The binder covers a largely helical patch on a bacterial hydrogenase maturation protease. Leucine, isoleucine and phenylalanine side chains give this surface a greasy character, with charged and small polar residues set among them. The binder is a helical miniprotein of 86 residues that meets the patch with its first and fourth helices.

Target sequence: MNTIVIGIGNPVLKDDSVGIKVARQFEGRVDTEIVMATDFKVLDKILGYERALIVDGVRLGNEPGTLLELDADDLFFSATFSGTHNLSLPTTLKIGYDLFGGEMPREIRIIAIEVADTTTFDRECTPAVAAAIPQAVEKVKRFLAGQSNSIEQRHPAGRGERP

Starting binder sequence: SHMAYKRRLIRNAKGFLEKNFGANRPLYDELAAALDAYLGSATPEELAAALAAVLEKHGLADDEEAVTKVTALTRTLISFIDIRGQ

Co-folded model of the target and the binder:
Amino acid sequence: MNTIVIGIGNPVLKDDSVGIKVARQFEGRVDTEIVMATDFKVLDKILGYERALIVDGVRLGNEPGTLLELDADDLFFSATFSGTHNLSLPTTLKIGYDLFGGEMPREIRIIAIEVADTTTFDRECTPAVAAAIPQAVEKVKRFLAGQSNSIEQRHPAGRGERP
Amino acid sequence: SHMAYKRRLIRNAKGFLEKNFGANRPLYDELAAALDAYLGSATPEELAAALAAVLEKHGLADDEEAVTKVTALTRTLISFIDIRGQ
Repeated sequence: MNTIVIGIGNPVLKDDSVGIKVARQFEGRVDTEIVMATDFKVLDKILGYERALIVDGVRLGNEPGTLLELDADDLFFSATFSGTHNLSLPTTLKIGYDLFGGEMPREIRIIAIEVADTTTFDRECTPAVAAAIPQAVEKVKRFLAGQSNSIEQRHPAGRGERP
Repeated sequence: SHMAYKRRLIRNAKGFLEKNFGANRPLYDELAAALDAYLGSATPEELAAALAAVLEKHGLADDEEAVTKVTALTRTLISFIDIRGQ
């Protein structure tokens, strides 16, 4: 139980399903959870893992389908980061480190996808956001491949470099 | 035990409050007192109300950063102490 992938969103609100669509491609390969309601559920799911990757739709003013790859330090500097929920994910993660210390993952990565429409009742993303999904999946694969390289540290050449 | 877990989380929550508000000792002391009441017999609703009242008393009810930090802390504590029971 080394790495968890979290998809955040709502599966029936168009682009708000994008994090879910990316995360679901990893079900059966790695521990995967879908979180729809609160940032606190993200904490509940990641406690006890060494690494966590979170996929979420965002509204940061970029063109829809733009991908951002952020770590916990980037979140601590970004008071303006907002997921598609009205929850304060950066503040909640910061509180998580203070409350839970070593129970928090040593590494948290966020794949953020700029969204266009999160209010229409539809299971399908807008075309621009849907087009970003393969690229987001590749970013998740690269993050997980870093875990595979860490596993290969048991080989003579391996050491804990990360992506 | 549940009470040991609750004491640990409240202690750590005071640490968070001190980092963020400790330069204003009267403010910090009142926020910490609300957490002590919750460790004792205060309900989740009483905790939330007490923390909001402290912010209002200190002129921070419209300070977005302060409200966000206190709200997120409150919701996290309630979730892990009263909803999960641990």

All structures and binding effects here are computed rather than measured, and may be mistaken. Each variant mutates the binder, starting from the running best, and is compared with that design.

Asn20Glu puts a negative charge on helix 1, where the binder's asparagine makes no lasting contact with the target. Relative to the starting design, would it be expected to raise or lower binding?

Result: Raise it, most likely, and by a wide margin. Glu20 has no steady partner on the target either, so the contacts do not explain the gain. Glutamate generally suits a helix better than asparagine does, and it may steady helix 1. The mutation is carried forward.

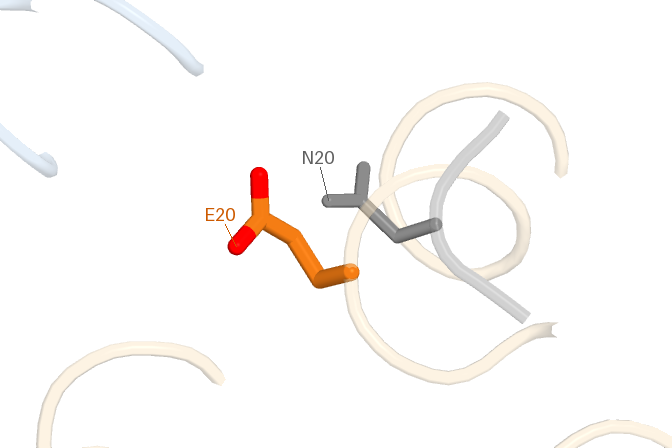
Asn20Glu, with the old side chain in gray and the new one in orange; target residues are blue in close-ups, but none is near enough to appear here. Only one of the repeated predictions is pictured each time, with dashes for its possible hydrogen bonds; only those that persist from model to model count as bonds in the text.

Leu73Ala shortens a helix 4 side chain that rests against the target's Ile95 and Leu99. In the computational model, does it tighten or loosen the complex?

Result: It loosens the modelled complex greatly, and Leu73 stays. The binder can no longer be placed reliably on the target. Alanine's lone methyl group probably leaves a gap where leucine filled the space against the target's nonpolar side chains.

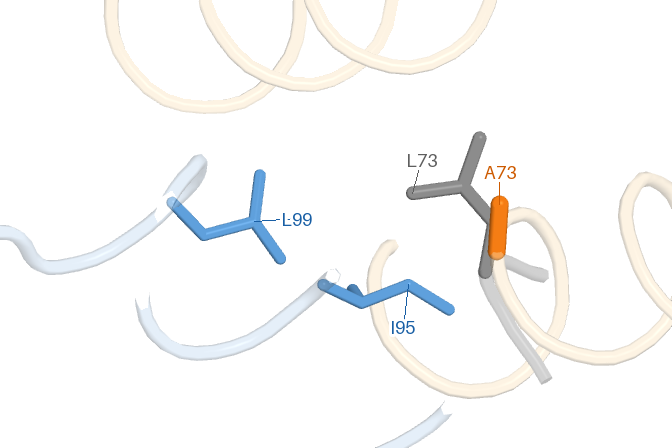
Leu73Ala, shown with the target's Ile95 and Leu99.

Leu9Phe brings an aromatic ring to helix 1, where the binder's leucine nestles against the target's Leu99 and Phe100. Does it strengthen the binder's predicted hold?

Result: No, predicted binding gets much weaker, and Leu9 is kept. No trustworthy bound arrangement emerges, so the ring's contacts are unknown. Both residues are hydrophobic, which suggests that the trouble lies in size or shape.

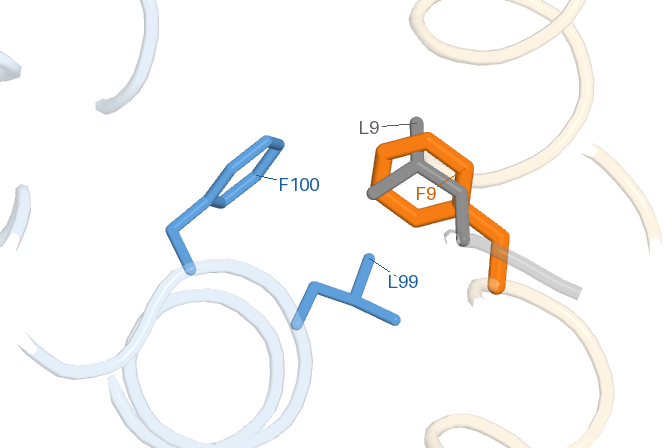
Leu9Phe, shown with the target's Leu99 and Phe100.

Leu9Phe/Thr76Tyr/Ser79Tyr combines that mutation with two tyrosines on helix 4. In the running best, Leu9 touches the target's Leu99 and Phe100, Thr76 its Ile95 and Phe100, and Ser79 its Phe40. Is the target expected to be bound more firmly by this variant?

Result: No, far less firmly in the prediction, and none of the mutations is kept. Again the model finds no dependable placement. Leu9Phe alone had the same effect and could account for the loss, so this variant says little about either tyrosine.

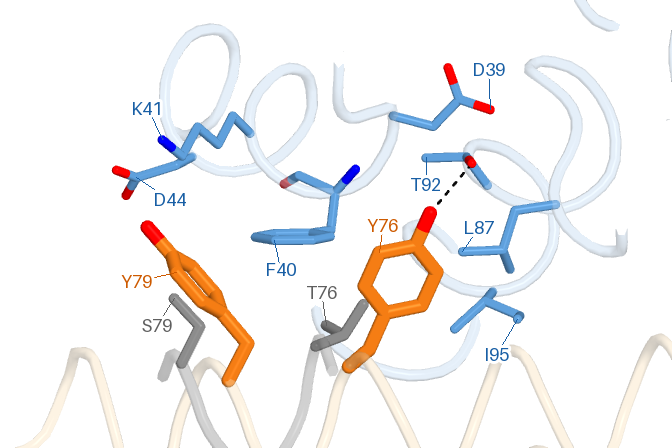
Thr76Tyr and Ser79Tyr, with target residues including Asp39, Phe40, Asp44, Thr92 and Ile95.

Ala72Ile enlarges a helix 4 residue that only grazes the target's Thr91 and Ile95. Relative to the running best, would it be expected to raise or lower binding?

Result: Raise it, most likely. Ile72 lies against the target's Ser88, Thr91, Thr92 and Ile95, and the binder's Glu64 and Thr68 both come into contact with the target's Leu87. The branched side chain seems to fill room that alanine left empty, seating this part of helix 4 more closely. The running best now carries Asn20Glu/Ala72Ile.

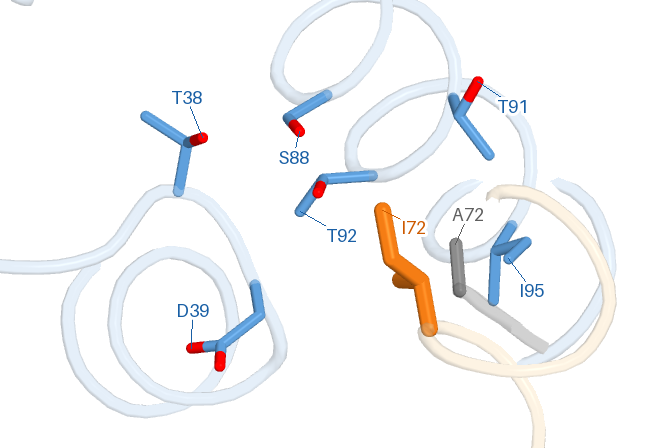
Ala72Ile, with the target's Thr38, Asp39, Ser88, Thr91, Thr92 and Ile95.

Leu51Met exchanges one nonpolar side chain for another on helix 3, at a position with no regular contact with the target. In the model, does it tighten or loosen the complex?

Result: Neither; the modelled complex is about as tight as before, and the mutation is not taken up. Met51 also stays out of the interface, and the binder's fold presumably accepts a side chain of such similar size.

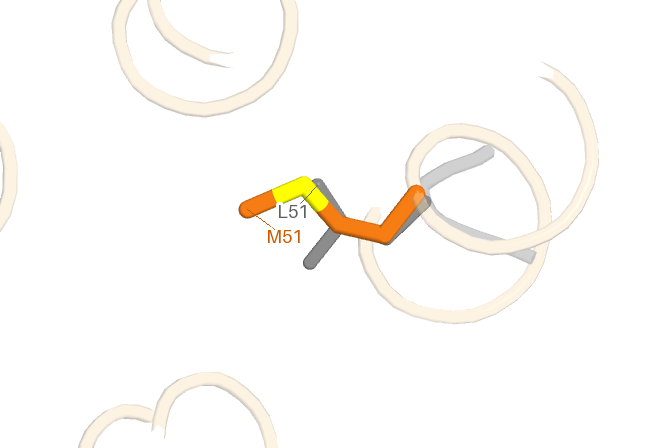
Leu51Met, with no target residue near enough to be drawn.

Ser41Gly removes a small side chain from the binder's helix 2, where serine has no stable contact with the target. Does it strengthen the binder's computed grip?

Result: No, predicted binding stays roughly where it was, and the running best stands. Glycine does not engage the target either. It often destabilizes helices, but no such cost shows in this outcome.

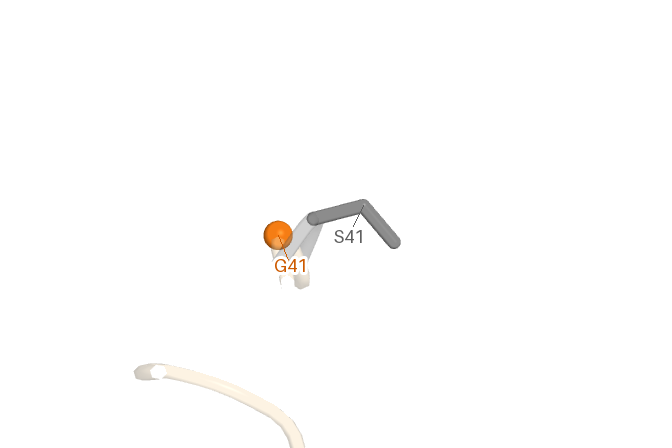
Ser41Gly, with no target residue close enough to show.

Phe16Arg replaces a ring on helix 1 with a long, positively charged side chain. The ring lies against the target's Lys94, Ile95 and Asp98. Would the modelled target be held more firmly than by the running best?

Result: No, much less firmly according to the model, so Phe16 remains. Arg16 still touches the target's Lys94 and Asp98, forms a salt bridge with that aspartate, and hydrogen bonds to the backbone of the target's Pro163. The binder's Asn12 also gains a hydrogen bond to the target backbone at Asp98. However, position 16 loses the target's Ile95, while the binder's Glu64 and Thr68 part from the target's Leu87 and Thr91, respectively. The new polar links, which must compete with water, probably cannot repay the lost hydrophobic packing.

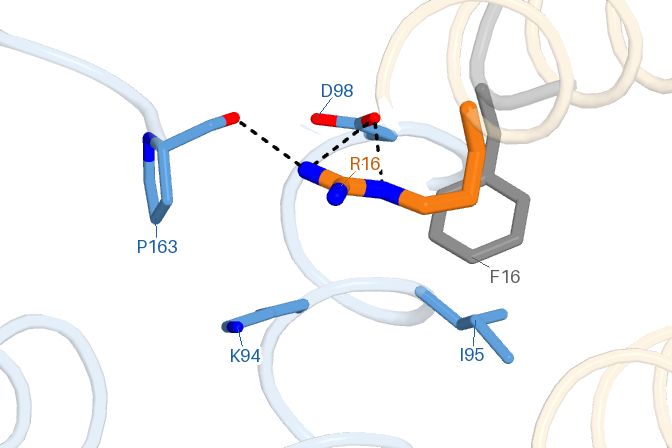
Phe16Arg, with the target's Lys94, Ile95, Asp98 and Pro163.

Asn12Thr alters a helix 1 residue that leans on the target's Leu99 and hydrogen bonds to its backbone. Would this be expected to raise or lower binding compared with the running best?

Result: Lower it, most likely, and sharply; Asn12 is retained. Thr12 still touches the target's Leu99 but makes no hydrogen bond to it, and the binder's Leu9 loses contact with that same residue. Threonine is probably too short to reach the backbone, and without that tether the neighboring packing may slip.

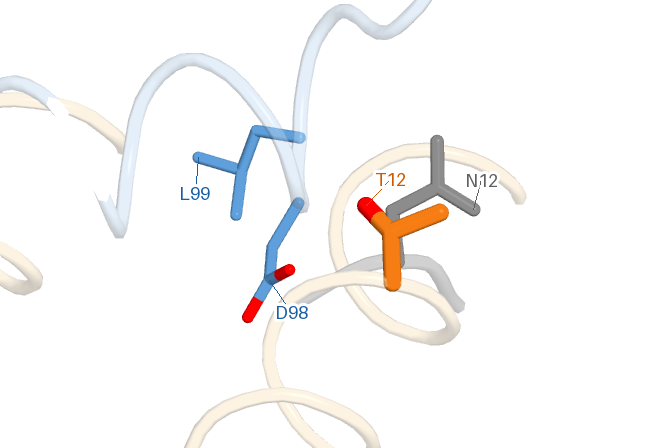
Asn12Thr, with the target's Asp98 and Leu99.

Leu9Phe is now made in a binder that carries Ile72. Here too, Leu9 sits against the target's Leu99 and Phe100. Does the mutation tighten or loosen the computed complex in this setting?

Result: It loosens the computed complex, and leucine stays. This time the contacts can be read: Phe9 touches the target's Phe100 but not its Leu99. A flat, rigid ring apparently cannot fit against both as leucine does, in keeping with the earlier variants at this position.

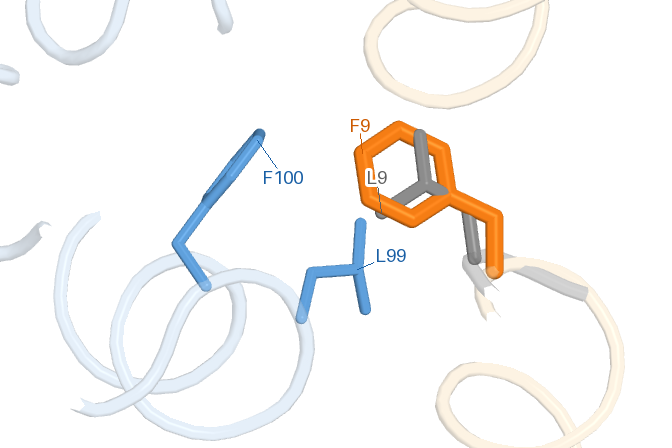
Leu9Phe, drawn beside the target's Leu99 and Phe100.

Lys19Tyr puts an uncharged aromatic residue on helix 1, where lysine forms a salt bridge with the target's Asp98. Is it predicted to strengthen the binder's hold?

Result: No, predicted binding is about the same, and Lys19 is kept. Tyr19 gives up the salt bridge and rests against the target's Lys94. Either the new packing offsets the lost charge pair, or neither contributes much.

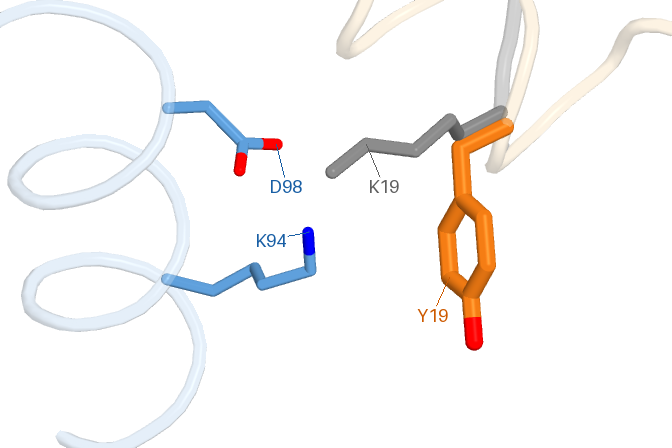
Lys19Tyr, with the target's Lys94 and Asp98.

Phe80Tyr adds a hydroxyl to a helix 4 ring that sits among the target's Leu43, Asp44, Leu47 and Phe100. In the prediction, does it leave the target bound more firmly than the running best does?

Result: No, about as firmly in the model, so Phe80 stays. Tyr80 hydrogen bonds to both the side chain and the backbone of the target's Asp44. It keeps the target's Leu47 and Phe100 but loses Leu43. The hydrogen bonds may just balance the lost packing and the cost of taking the hydroxyl out of water.

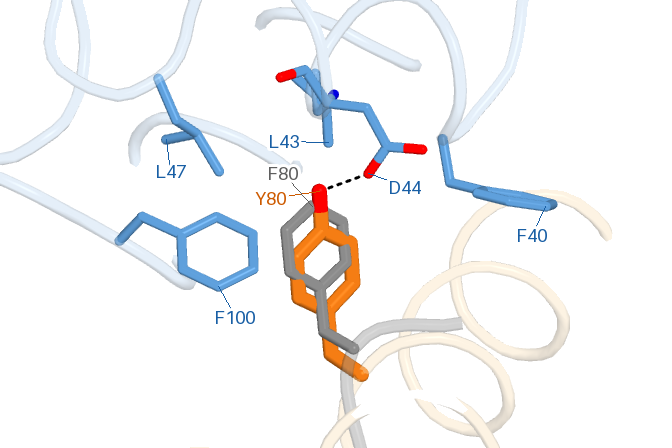
Phe80Tyr, with the target's Phe40, Leu43, Asp44, Leu47 and Phe100.

Phe16Tyr/Lys19Ala/Phe80Leu changes both contacting helices. Beforehand, Phe16 touches the target's Lys94, Ile95 and Asp98, Lys19 pairs with its Asp98, and Phe80 meets its Leu43, Asp44, Leu47 and Phe100. Would the combination be expected to raise or lower binding?

Result: Lower it, most likely, and by a lot; the running best is unchanged. Tyr16 keeps the same partners, Ala19 has no lasting contact, and Leu80 reaches the target's Asp44 and Phe100 but not its Leu43 or Leu47. Poorer filling at position 80 is a plausible cause, but the missing salt bridge or the added hydroxyl could also matter, and none of these mutations is tested alone.

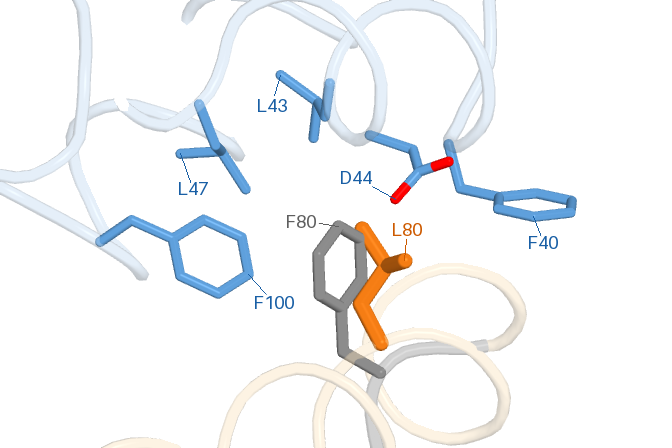
Phe80Leu, with the target's Phe40, Leu43, Asp44, Leu47 and Phe100.

Asn12Arg sets a longer, charged side chain where the binder's asparagine touches the target's Leu99 and hydrogen bonds to its backbone. In the computational model, does it tighten or loosen the complex?

Result: Neither; modelled binding is essentially unchanged, and Asn12 remains. Arg12 preserves both the packing and the backbone hydrogen bond. Taken with the threonine variant, this suggests that reaching the target backbone with a hydrogen bond donor matters more here than charge or bulk.

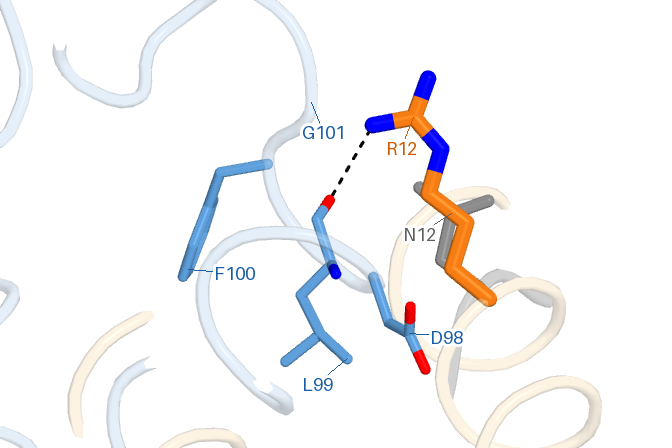
Asn12Arg, with the target's Asp98, Leu99, Phe100 and Gly101.

Leu51Met/Ile72Phe/Ser79Tyr joins the helix 3 methionine to two aromatic residues on helix 4. Leu51 has no steady partner on the target, Ile72 touches the target's Ser88, Thr91, Thr92 and Ile95, and Ser79 touches its Phe40. Does this variant strengthen the predicted hold on the target?

Result: Yes, it strengthens predicted binding, and all three mutations are carried forward. Phe72 keeps the target's Ser88 and Thr91 and trades Thr92 and Ile95 for Asp39. Tyr79 lies against the target's Phe40 and Asp44 and hydrogen bonds to the aspartate, while Met51 stays out of the interface. Elsewhere, the binder's Leu77 gains contact with the target's Leu99. The binder's Thr68 and Lys69 lose the target's Leu87 and Thr91, respectively, and its Arg75 loses a salt bridge to the target's Asp39. Leu51Met alone made little difference, so the gain probably comes from helix 4, though the effects of the two rings cannot be separated.

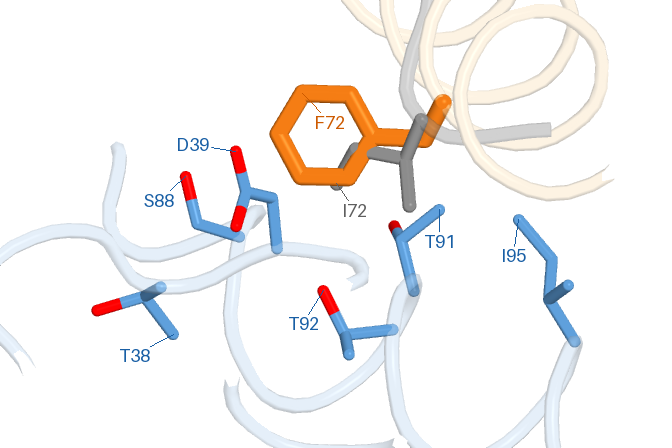
Ile72Phe, with the target's Thr38, Asp39, Ser88, Thr91, Thr92 and Ile95.

The best design overall carries Asn20Glu/Leu51Met/Ala72Phe/Ser79Tyr. It is predicted to bind far better than the starting design, and its interface is modelled with confidence.

Final binder sequence: SHMAYKRRLIRNAKGFLEKEFGANRPLYDELAAALDAYLGSATPEELAAAMAAVLEKHGLADDEEAVTKVTFLTRTLIYFIDIRGQ

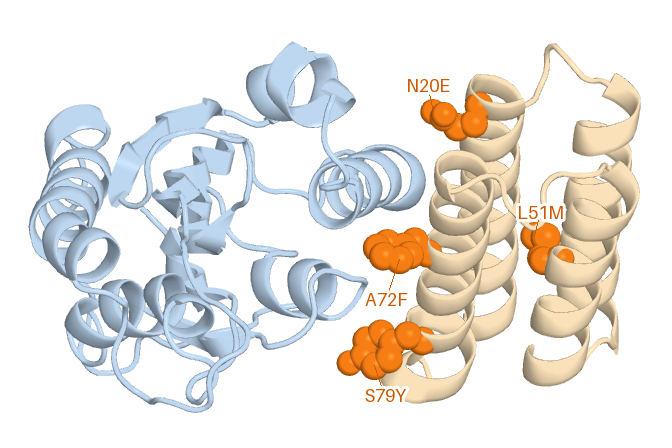
The whole final complex, with the target in pale blue, the binder in pale orange and the side chains that differ from the start as orange spheres.

The predictions favor a binder that covers the target's Ile95, Leu99 and Phe100 with closely fitting hydrophobic side chains: leucine at binder positions 9 and 73, and phenylalanine at 16. At position 80, either phenylalanine or tyrosine spans the target's Leu47 and Phe100. Position 12 does best with a donor that reaches the backbone of the target's Leu99, as asparagine and arginine do.

Around this core, the predictions favor a large nonpolar residue at binder position 72, with phenylalanine there and tyrosine at 79 the best pairing tried. They also favor glutamate over asparagine at 20, although it makes no steady contact. The binder's Arg8, Lys19 and Arg84 pair with the target's Glu103, Asp98 and Asp44, respectively, though tyrosine serves about as well at 19 and the other two are untested.

The mutations to avoid, on these predictions, are alanine at binder position 73, phenylalanine at 9, arginine at 16, threonine at 12, and the combination Phe16Tyr/Lys19Ala/Phe80Leu. At positions 16 and 80, extra polar bonds bring no predicted gain when they come at the expense of hydrophobic packing.